# Side-chain changes in a minibinder against a PASTA domain-containing protein

Target, from a PASTA domain-containing protein of Streptomycetaceae: MADFVGGNVKGALMQLDPKVDVRVTDSSGQDREIGDESDWKICTQEPLPGYPPNGQVIRFGAVLIGENC

Starting design, an 83-residue minibinder: SEVAKKAAIEAVKNFDLKKATSFNVLKLQARLLKFEDYTEEELDEIEEALNKIEKAASEKAKKNIKNFKQYLKVLREKLKASQ

Predicted complex (target, then binder):
Amino acid sequence: MADFVGGNVKGALMQLDPKVDVRVTDSSGQDREIGDESDWKICTQEPLPGYPPNGQVIRFGAVLIGENC
Amino acid sequence: SEVAKKAAIEAVKNFDLKKATSFNVLKLQARLLKFEDYTEEELDEIEEALNKIEKAASEKAKKNIKNFKQYLKVLREKLKASQ
């Protein structure tokens, strides 16, 4: 699994195989809708960098660009 | 940081064409994804360097590069909208 942490959500999604199930959520605890993925940056990823995919679902926890993880 | 962004741009420009595997290309692209404030000139430099890598790359790596060029279009559109 590549290290996408700190990267743009839209950019990361465009690098992944379109068949891969990817789920993106607001990791700030504010439960905001993602909206335009290009406005968000990745704070956490599952599977972690260097680990094999887990059940073919990839999970990105994200915040808005300009926010702190 | 601007230093880290410039270093990422230098990394793509100086990429070892003999090692243009899908893994190495994806690592480079993941690094480039960490910056949102590229200028048009910097985007041009990145794309030119990626074109050189694409010519040397494996078929899988070529696909990764084509996908990243689509993301560069997203960045160019955001830059245009901010002007």
């Amino acid at each position: 699994m590549a290290d996408f942490v700190g990267g743009n959500v839209k950019g990361a999604l465009m690098q992944l195989d379109p068949k891969v199930d990817v789920r993106v959520t607001d990791s700030s605890g504010q439960d905001r809708e993602i909206g335009d993925e290009s406005d968000w940056k990745i704070c956490t990823q599952e599977p972690l960098p260097g680990y094999p995919p887990n059940g073919q679902v990839i999970r990105f926890g994200a915040v808005l660009i300009g926010e702190n993880c | 940081s601007e230093v880290a962004k410039k270093a990422a741009i230098e990394a793509v420009k100086n990429f070892d064409l003999k090692k243009a595997t899908s893994f190495n290309v994806l690592k480079l692209q993941a690094r480039l994804l960490k910056f949102e404030d590229y200028t048009e000139e910097e985007l041009d430099e990145i794309e030119e360097a990626l074109n050189k890598i694409e010519k040397a790359a494996s078929e899988k790596a070529k696909k990764n590069i084509k996908n990243f060029k689509q993301y560069l279009k997203v960045l160019r559109e955001k830059l245009k909208a901010s002007q």

The site comprises a target loop from A2 to N8, a helical stretch from K10 to Q15, and nearby S38, D39 and I65. In the starting design, binder helix 2 lays L26, A30, L33 and K34 around target F4, while binder E36 reaches target N8 from a loop. Binder helix 4 presents F68, Y71 and V74 to the helical stretch, and K78 to target S38 and D39.

All structures and effects on binding described here are computed, not measured. Each candidate is made from the working design, the best so far, and compared with it. Changed positions always belong to the binder.

## Q to M at 70, K to Y at 78

With Q to M at position 70 and K to Y at position 78, the candidate is far less likely to bind, by the model. No reliable complex emerges. Binder Q70 only grazes target M14, but K78 hydrogen-bonds to target S38 and forms a salt bridge with D39. Losing that charge is a plausible cause, although the changes are not separated.

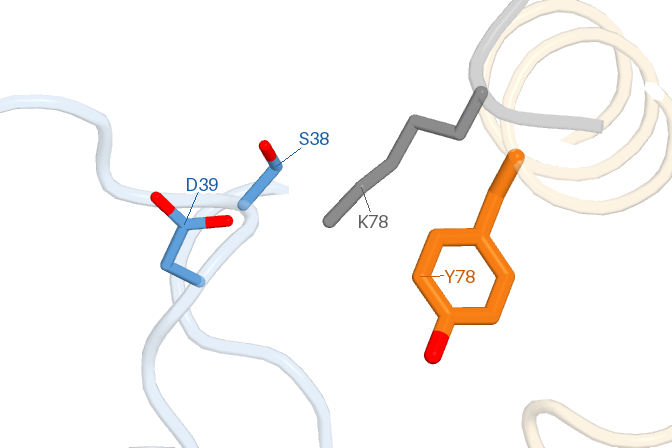
K to Y at position 78 beside target S38 and D39, with the old side chain gray, the new one orange and target residues blue. The close-ups each come from a single predicted structure, whose polar contacts are dashed; some don't hold up in repeat predictions, and the text doesn't count them.

## L to I at 33

Changing L to I at position 33 raises predicted affinity. Isoleucine keeps the packing on target F4, G11 and A12 and the backbone hydrogen bond with N8, and adds contact with G7. Its shape may better fit a surface where glycines leave the backbone exposed. Elsewhere, binder Q70 settles against target M14, and binder L26 leaves target A2. This becomes the working design.

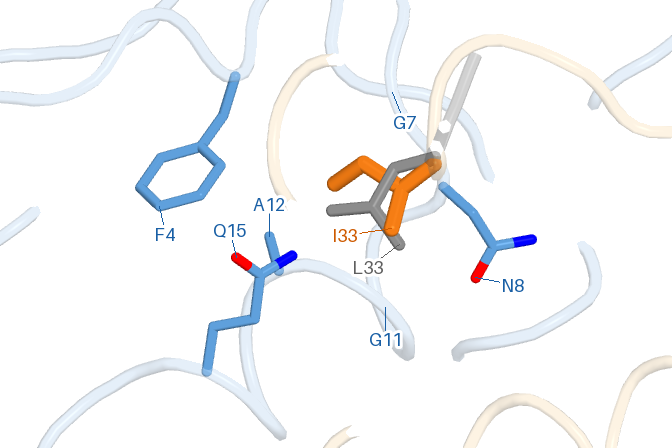
L to I at position 33, with target F4, G7, N8, G11, A12 and Q15.

## A to R at 30

A to R at position 30 is predicted to impair binding severely. Alanine rests against target F4, and with arginine the binder has no dependable placement. A long, charged side chain probably cannot fit where a methyl group meets the aromatic ring.

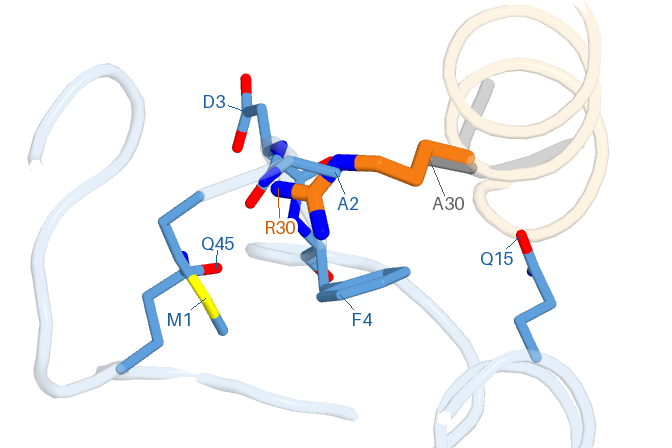
A to R at position 30, overlaid on the earlier pose near target A2, D3, F4 and Q15.

## Q to E at 29, I to V at 33

Predicted affinity falls sharply with Q to E at position 29 and I to V at position 33. The binder adopts a different pose: residue 29 moves from the edge of target Q15 to N8, and residue 33 leaves the patch around target G11 for K10 and S38. Valine may be too short for the original patch, though the new charge could also contribute.

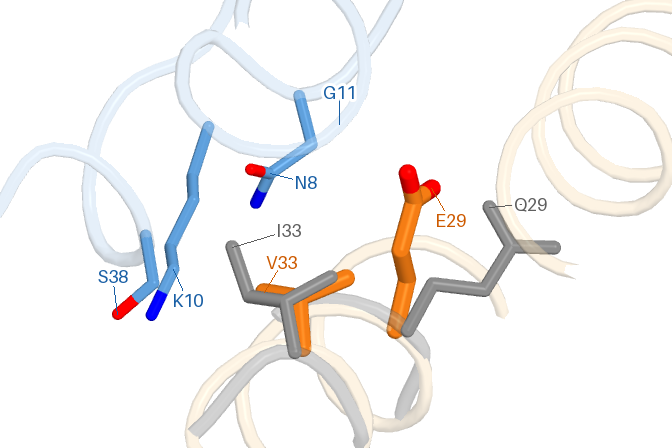
Q to E at position 29 and I to V at position 33, with the old binder overlaid on the new pose near target N8, K10, G11 and S38.

## Q to V at 70

The candidate with Q to V at position 70 is predicted to bind much more weakly. Glutamine lies against target M14, whereas valine meets target Q15 in a different binding arrangement. A short, beta-branched residue may lack the reach for M14 and suit the binder's helix less well.

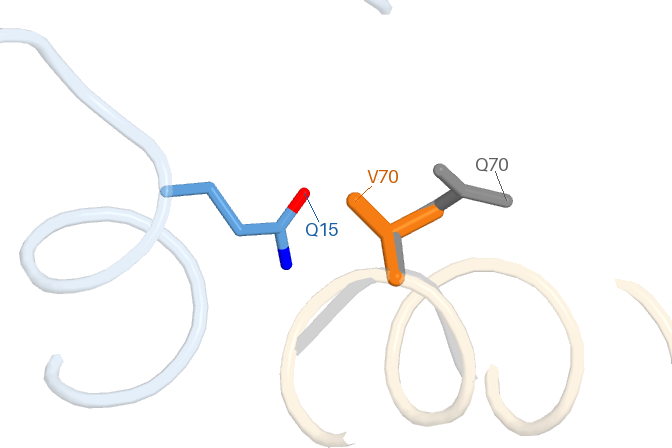
Q to V at position 70 near target Q15, with the old binder overlaid on the new pose.

## V to N at 74, K to L at 78

Together, V to N at position 74 and K to L at position 78 greatly lower predicted affinity. The pose shifts, and residue 74 makes only marginal contact before and after. Leucine replaces none of lysine's interactions with target S38 and D39, which again points toward binder K78 without isolating it.

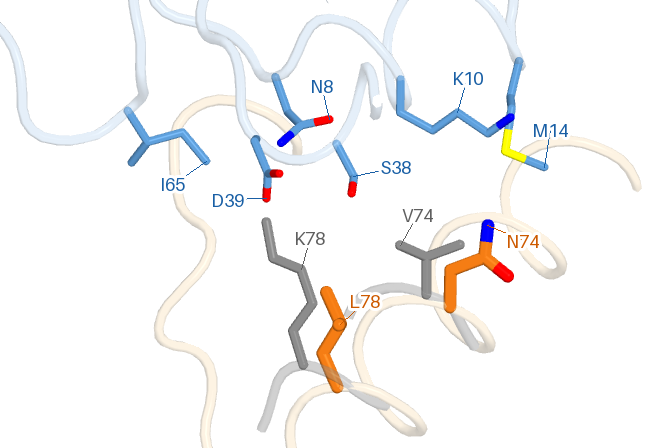
V to N at position 74 and K to L at position 78, near target K10, M14, S38 and D39.

## Y to E at 71

After Y to E at position 71, the model finds binding far less likely and offers no trustworthy pose. Tyrosine spans target N8, K10, G11 and M14. Glutamate could in principle pair with that lysine, but apparently cannot replace the broad packing surface of the ring.

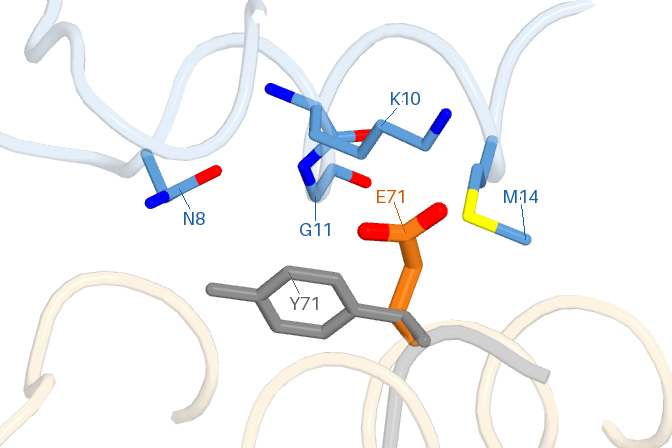
Y to E at position 71, overlaid on the earlier pose with target N8, K10, G11 and M14.

## Q to Y at 29, K to Q at 78

Combining Q to Y at position 29 with K to Q at position 78 is predicted to impair binding greatly. The complex is left undefined. Glutamine at 78 can donate hydrogen bonds but cannot keep the salt bridge to target D39, while tyrosine at 29 may crowd the area near target Q15. Either could be responsible.

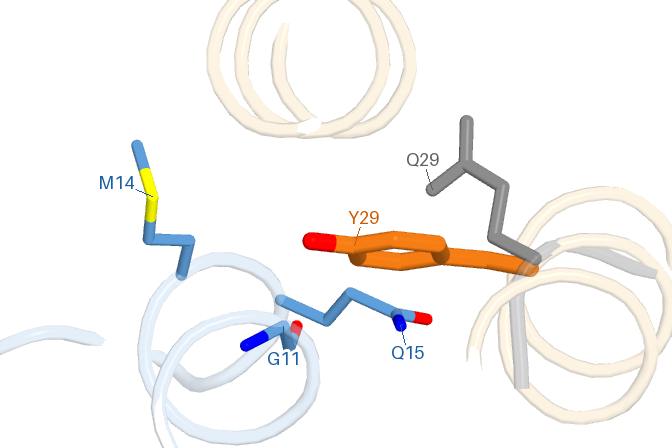
Q to Y at position 29, overlaid on the earlier pose with target G11, M14 and Q15.

## N to E at 67, Y to Q at 71

N to E at position 67 with Y to Q at position 71 makes the candidate much less likely to bind, by the model. It has no convincing pose. Binder N67 only brushes target M14, so losing the ring at 71 seems the likelier cause, even with a neutral replacement.

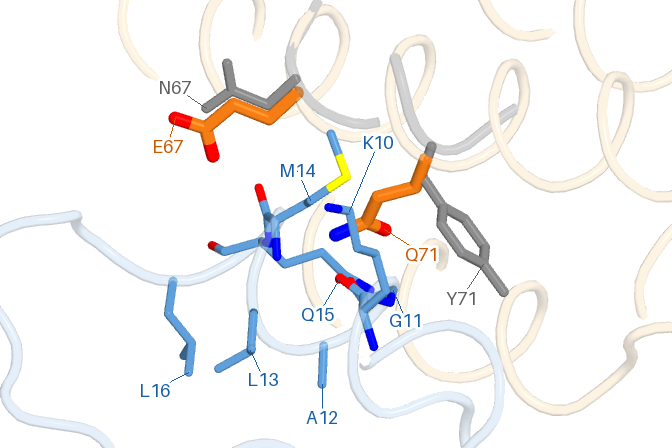
N to E at position 67 and Y to Q at position 71, overlaid on the earlier pose along target K10 to L16.

## A to N at 30, V to N at 74

Predicted affinity drops steeply with A to N at position 30 and V to N at position 74. The binder cannot be placed reliably. Asparagine may be too large and polar to replace alanine against target F4. It also favors helices less than alanine does, and a cost at position 74 cannot be excluded.

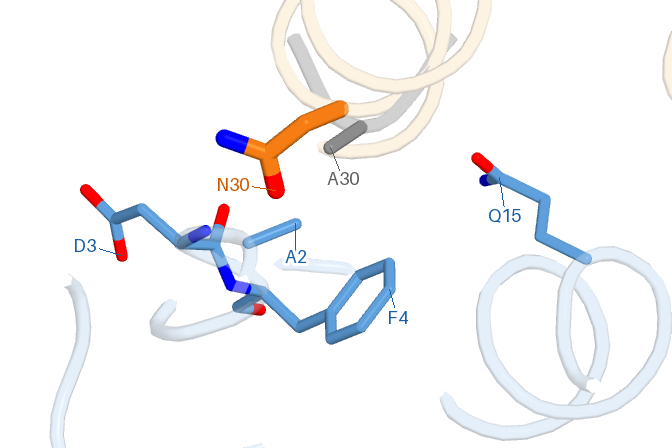
A to N at position 30, overlaid on the earlier pose with target A2, D3, F4 and Q15.

## L to T at 26, K to H at 34

With L to T at position 26 and K to H at position 34, much weaker binding is predicted, and the pose is uncertain. In the working design, binder L26 skims target Q15, while binder K34 lies on target G6 and engages both the backbone and the carboxylate of D3. Histidine, shorter and mostly neutral, probably cannot do the same, although threonine may share the blame.

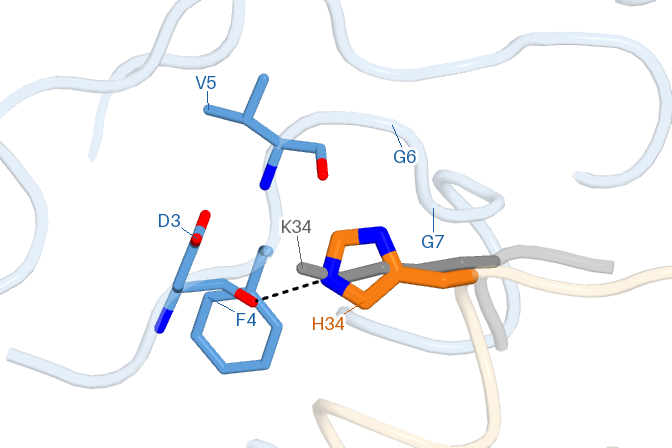
K to H at position 34, beside target D3 to G7.

## A to L at 30, I to V at 33

The model rates binding far less likely after A to L at position 30 and I to V at position 33. Both original residues touch target F4, and no credible complex forms without them. Keeping the pair hydrophobic is evidently insufficient: leucine may overfill one space, or valine underfill the other.

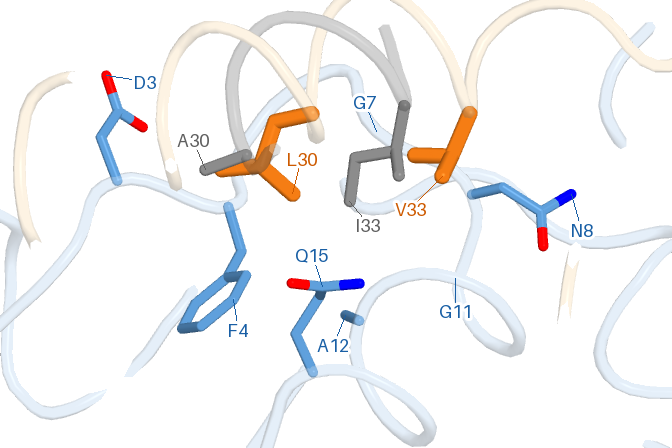
A to L at position 30 and I to V at position 33, near target F4, G7, N8, G11 and A12.

## E to V at 36

E to V at position 36 leaves predicted affinity about the same. Valine still contacts target N8 and I65 but loses the hydrogen bond to N8, which gains one from binder Y71. Binder K78 trades its bond to the target S38 backbone for a salt bridge with target D36. These exchanges may offset one another, and the change is not kept.

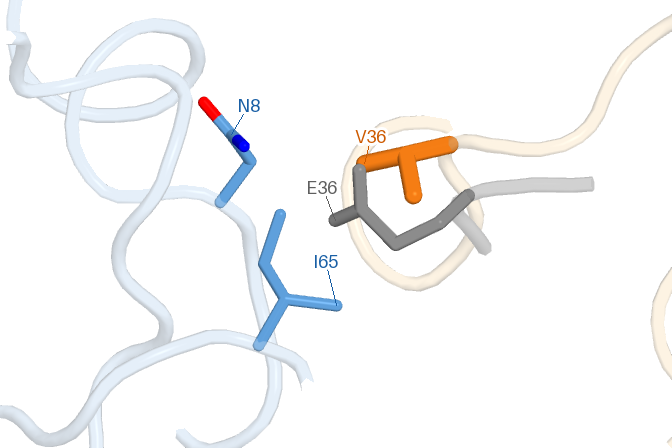
E to V at position 36, with target N8 and I65.

## K to A at 27, V to I at 74

The candidate with K to A at position 27 and V to I at position 74 is predicted to bind more tightly. Valine scarcely reaches target K10 in the working design, whereas isoleucine packs against it, plausibly along the hydrocarbon part of the lysine. Residue 27 has no persistent target contact in either form, though it could act through the fold. Both changes are carried forward.

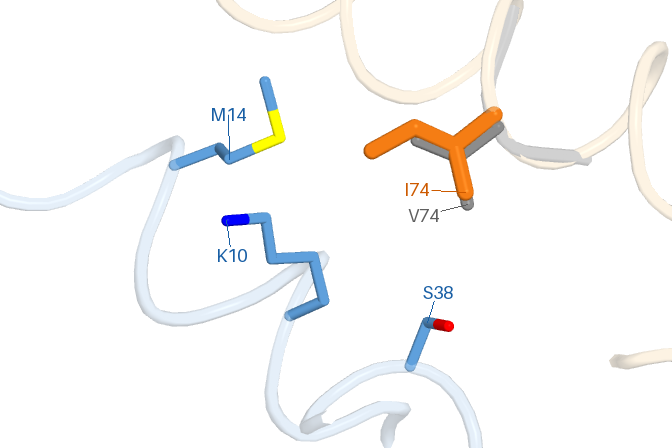
V to I at position 74, with target K10, M14 and S38.

## Y to N at 71

Y to N at position 71 causes a large fall in predicted affinity, with no well-defined complex. A small amide presumably cannot cover target N8, K10, G11 and M14. This agrees with the glutamate and glutamine candidates in suggesting a need for the large ring.

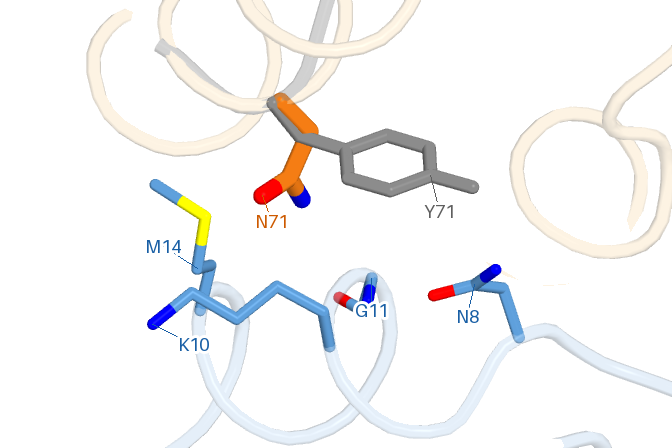
Y to N at position 71, overlaid on the earlier pose with target N8, K10, G11 and M14.

## V to A at 12, I to V at 74

V to A at position 12 with I to V at position 74 is predicted to weaken binding. Restoring valine removes the packing against target K10 and leaves only a glancing contact with S38. This supports a role for isoleucine's extra carbon, although residue 12, which makes no lasting target contact, might affect the binder's own packing.

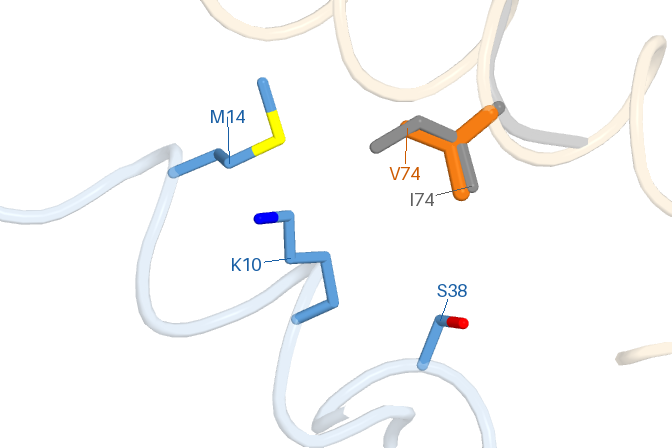
I to V at position 74, with target K10, M14 and S38.

## L to V at 28, I to D at 74

Predicted affinity falls greatly with L to V at position 28 and I to D at position 74. Despite its opposite charge, aspartate does not pair with target K10 and merely grazes M14. Binder K78 also loses its packing and backbone hydrogen bond with target S38. Position 74 seems to need nonpolar bulk, though an indirect effect from residue 28, outside the interface, remains possible.

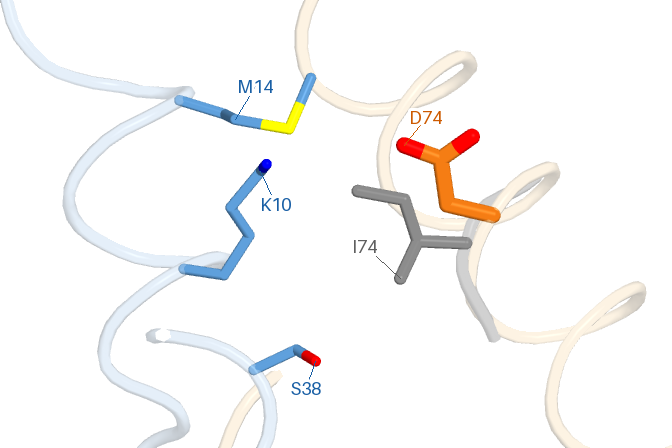
I to D at position 74, with target K10, M14 and S38.

## E to N at 36, N to L at 64

E to N at position 36 with N to L at position 64 is predicted to improve binding. Asparagine preserves the hydrogen bond to target N8 and the contact with I65, and leucine only brushes target Q15, so the local contacts do not explain the gain. Elsewhere, binder L26 gains packing on target A2 and F4, and binder K78 exchanges its bond to the target S38 backbone for a salt bridge with target D36. Both changes are kept, and neither can be credited alone.

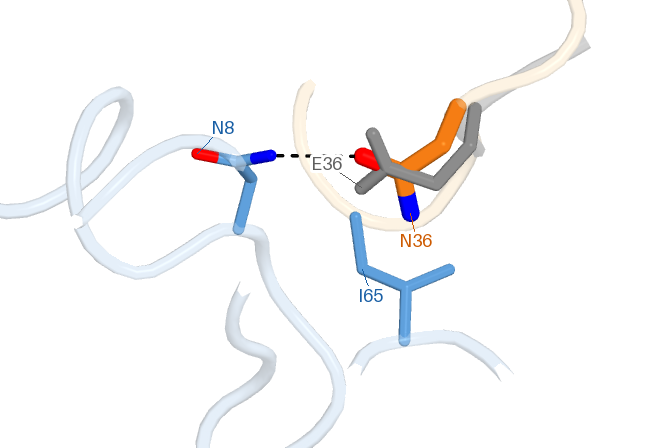
E to N at position 36, with target N8 and I65.

## The final design and what the target favors

The best design overall is the last working design: SEVAKKAAIEAVKNFDLKKATSFNVLALQARLIKFNDYTEEELDEIEEALNKIEKAASEKAKKLIKNFKQYLKILREKLKASQ

It carries K to A at position 27, L to I at position 33, E to N at position 36, N to L at position 64 and V to I at position 74. It is predicted to bind far more tightly than the starting design, through a confidently modelled interface.

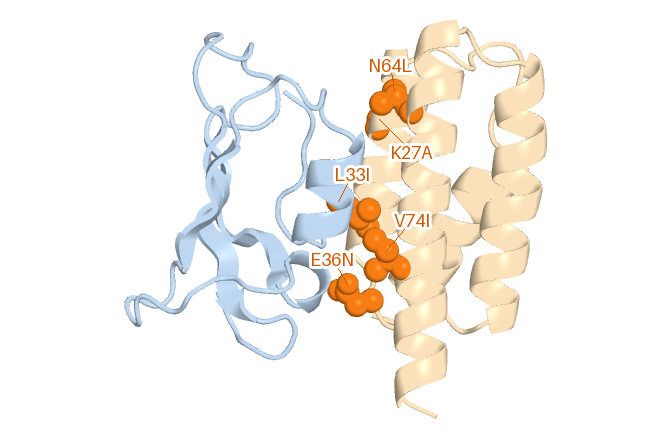
The final complex, with the target pale blue, the binder pale orange and side chains that differ from the start as orange spheres.

On binder helix 2, the predictions favor closely sized nonpolar residues: a small alanine at 30 against target F4, with L26 alongside, and isoleucine at 33 over target G7, G11 and A12. On helix 4, they favor tyrosine at 71 across target N8, K10, G11 and M14, glutamine over valine at 70, and probably isoleucine at 74 against target K10.

Lysines flank this packing, with binder K34 pairing with target D3, and binder K78 with target D36 and D39. Both appear worth keeping, although the evidence comes from paired changes. Binder position 36 is more tolerant, accepting glutamate, valine or asparagine beside target N8 and I65.

The predictions argue against replacing the ring at 71 with a smaller polar group or enlarging residue 30. With less certainty, they also disfavor shortening residue 33, making residue 74 smaller or polar, and removing the positive charge at 34 or 78.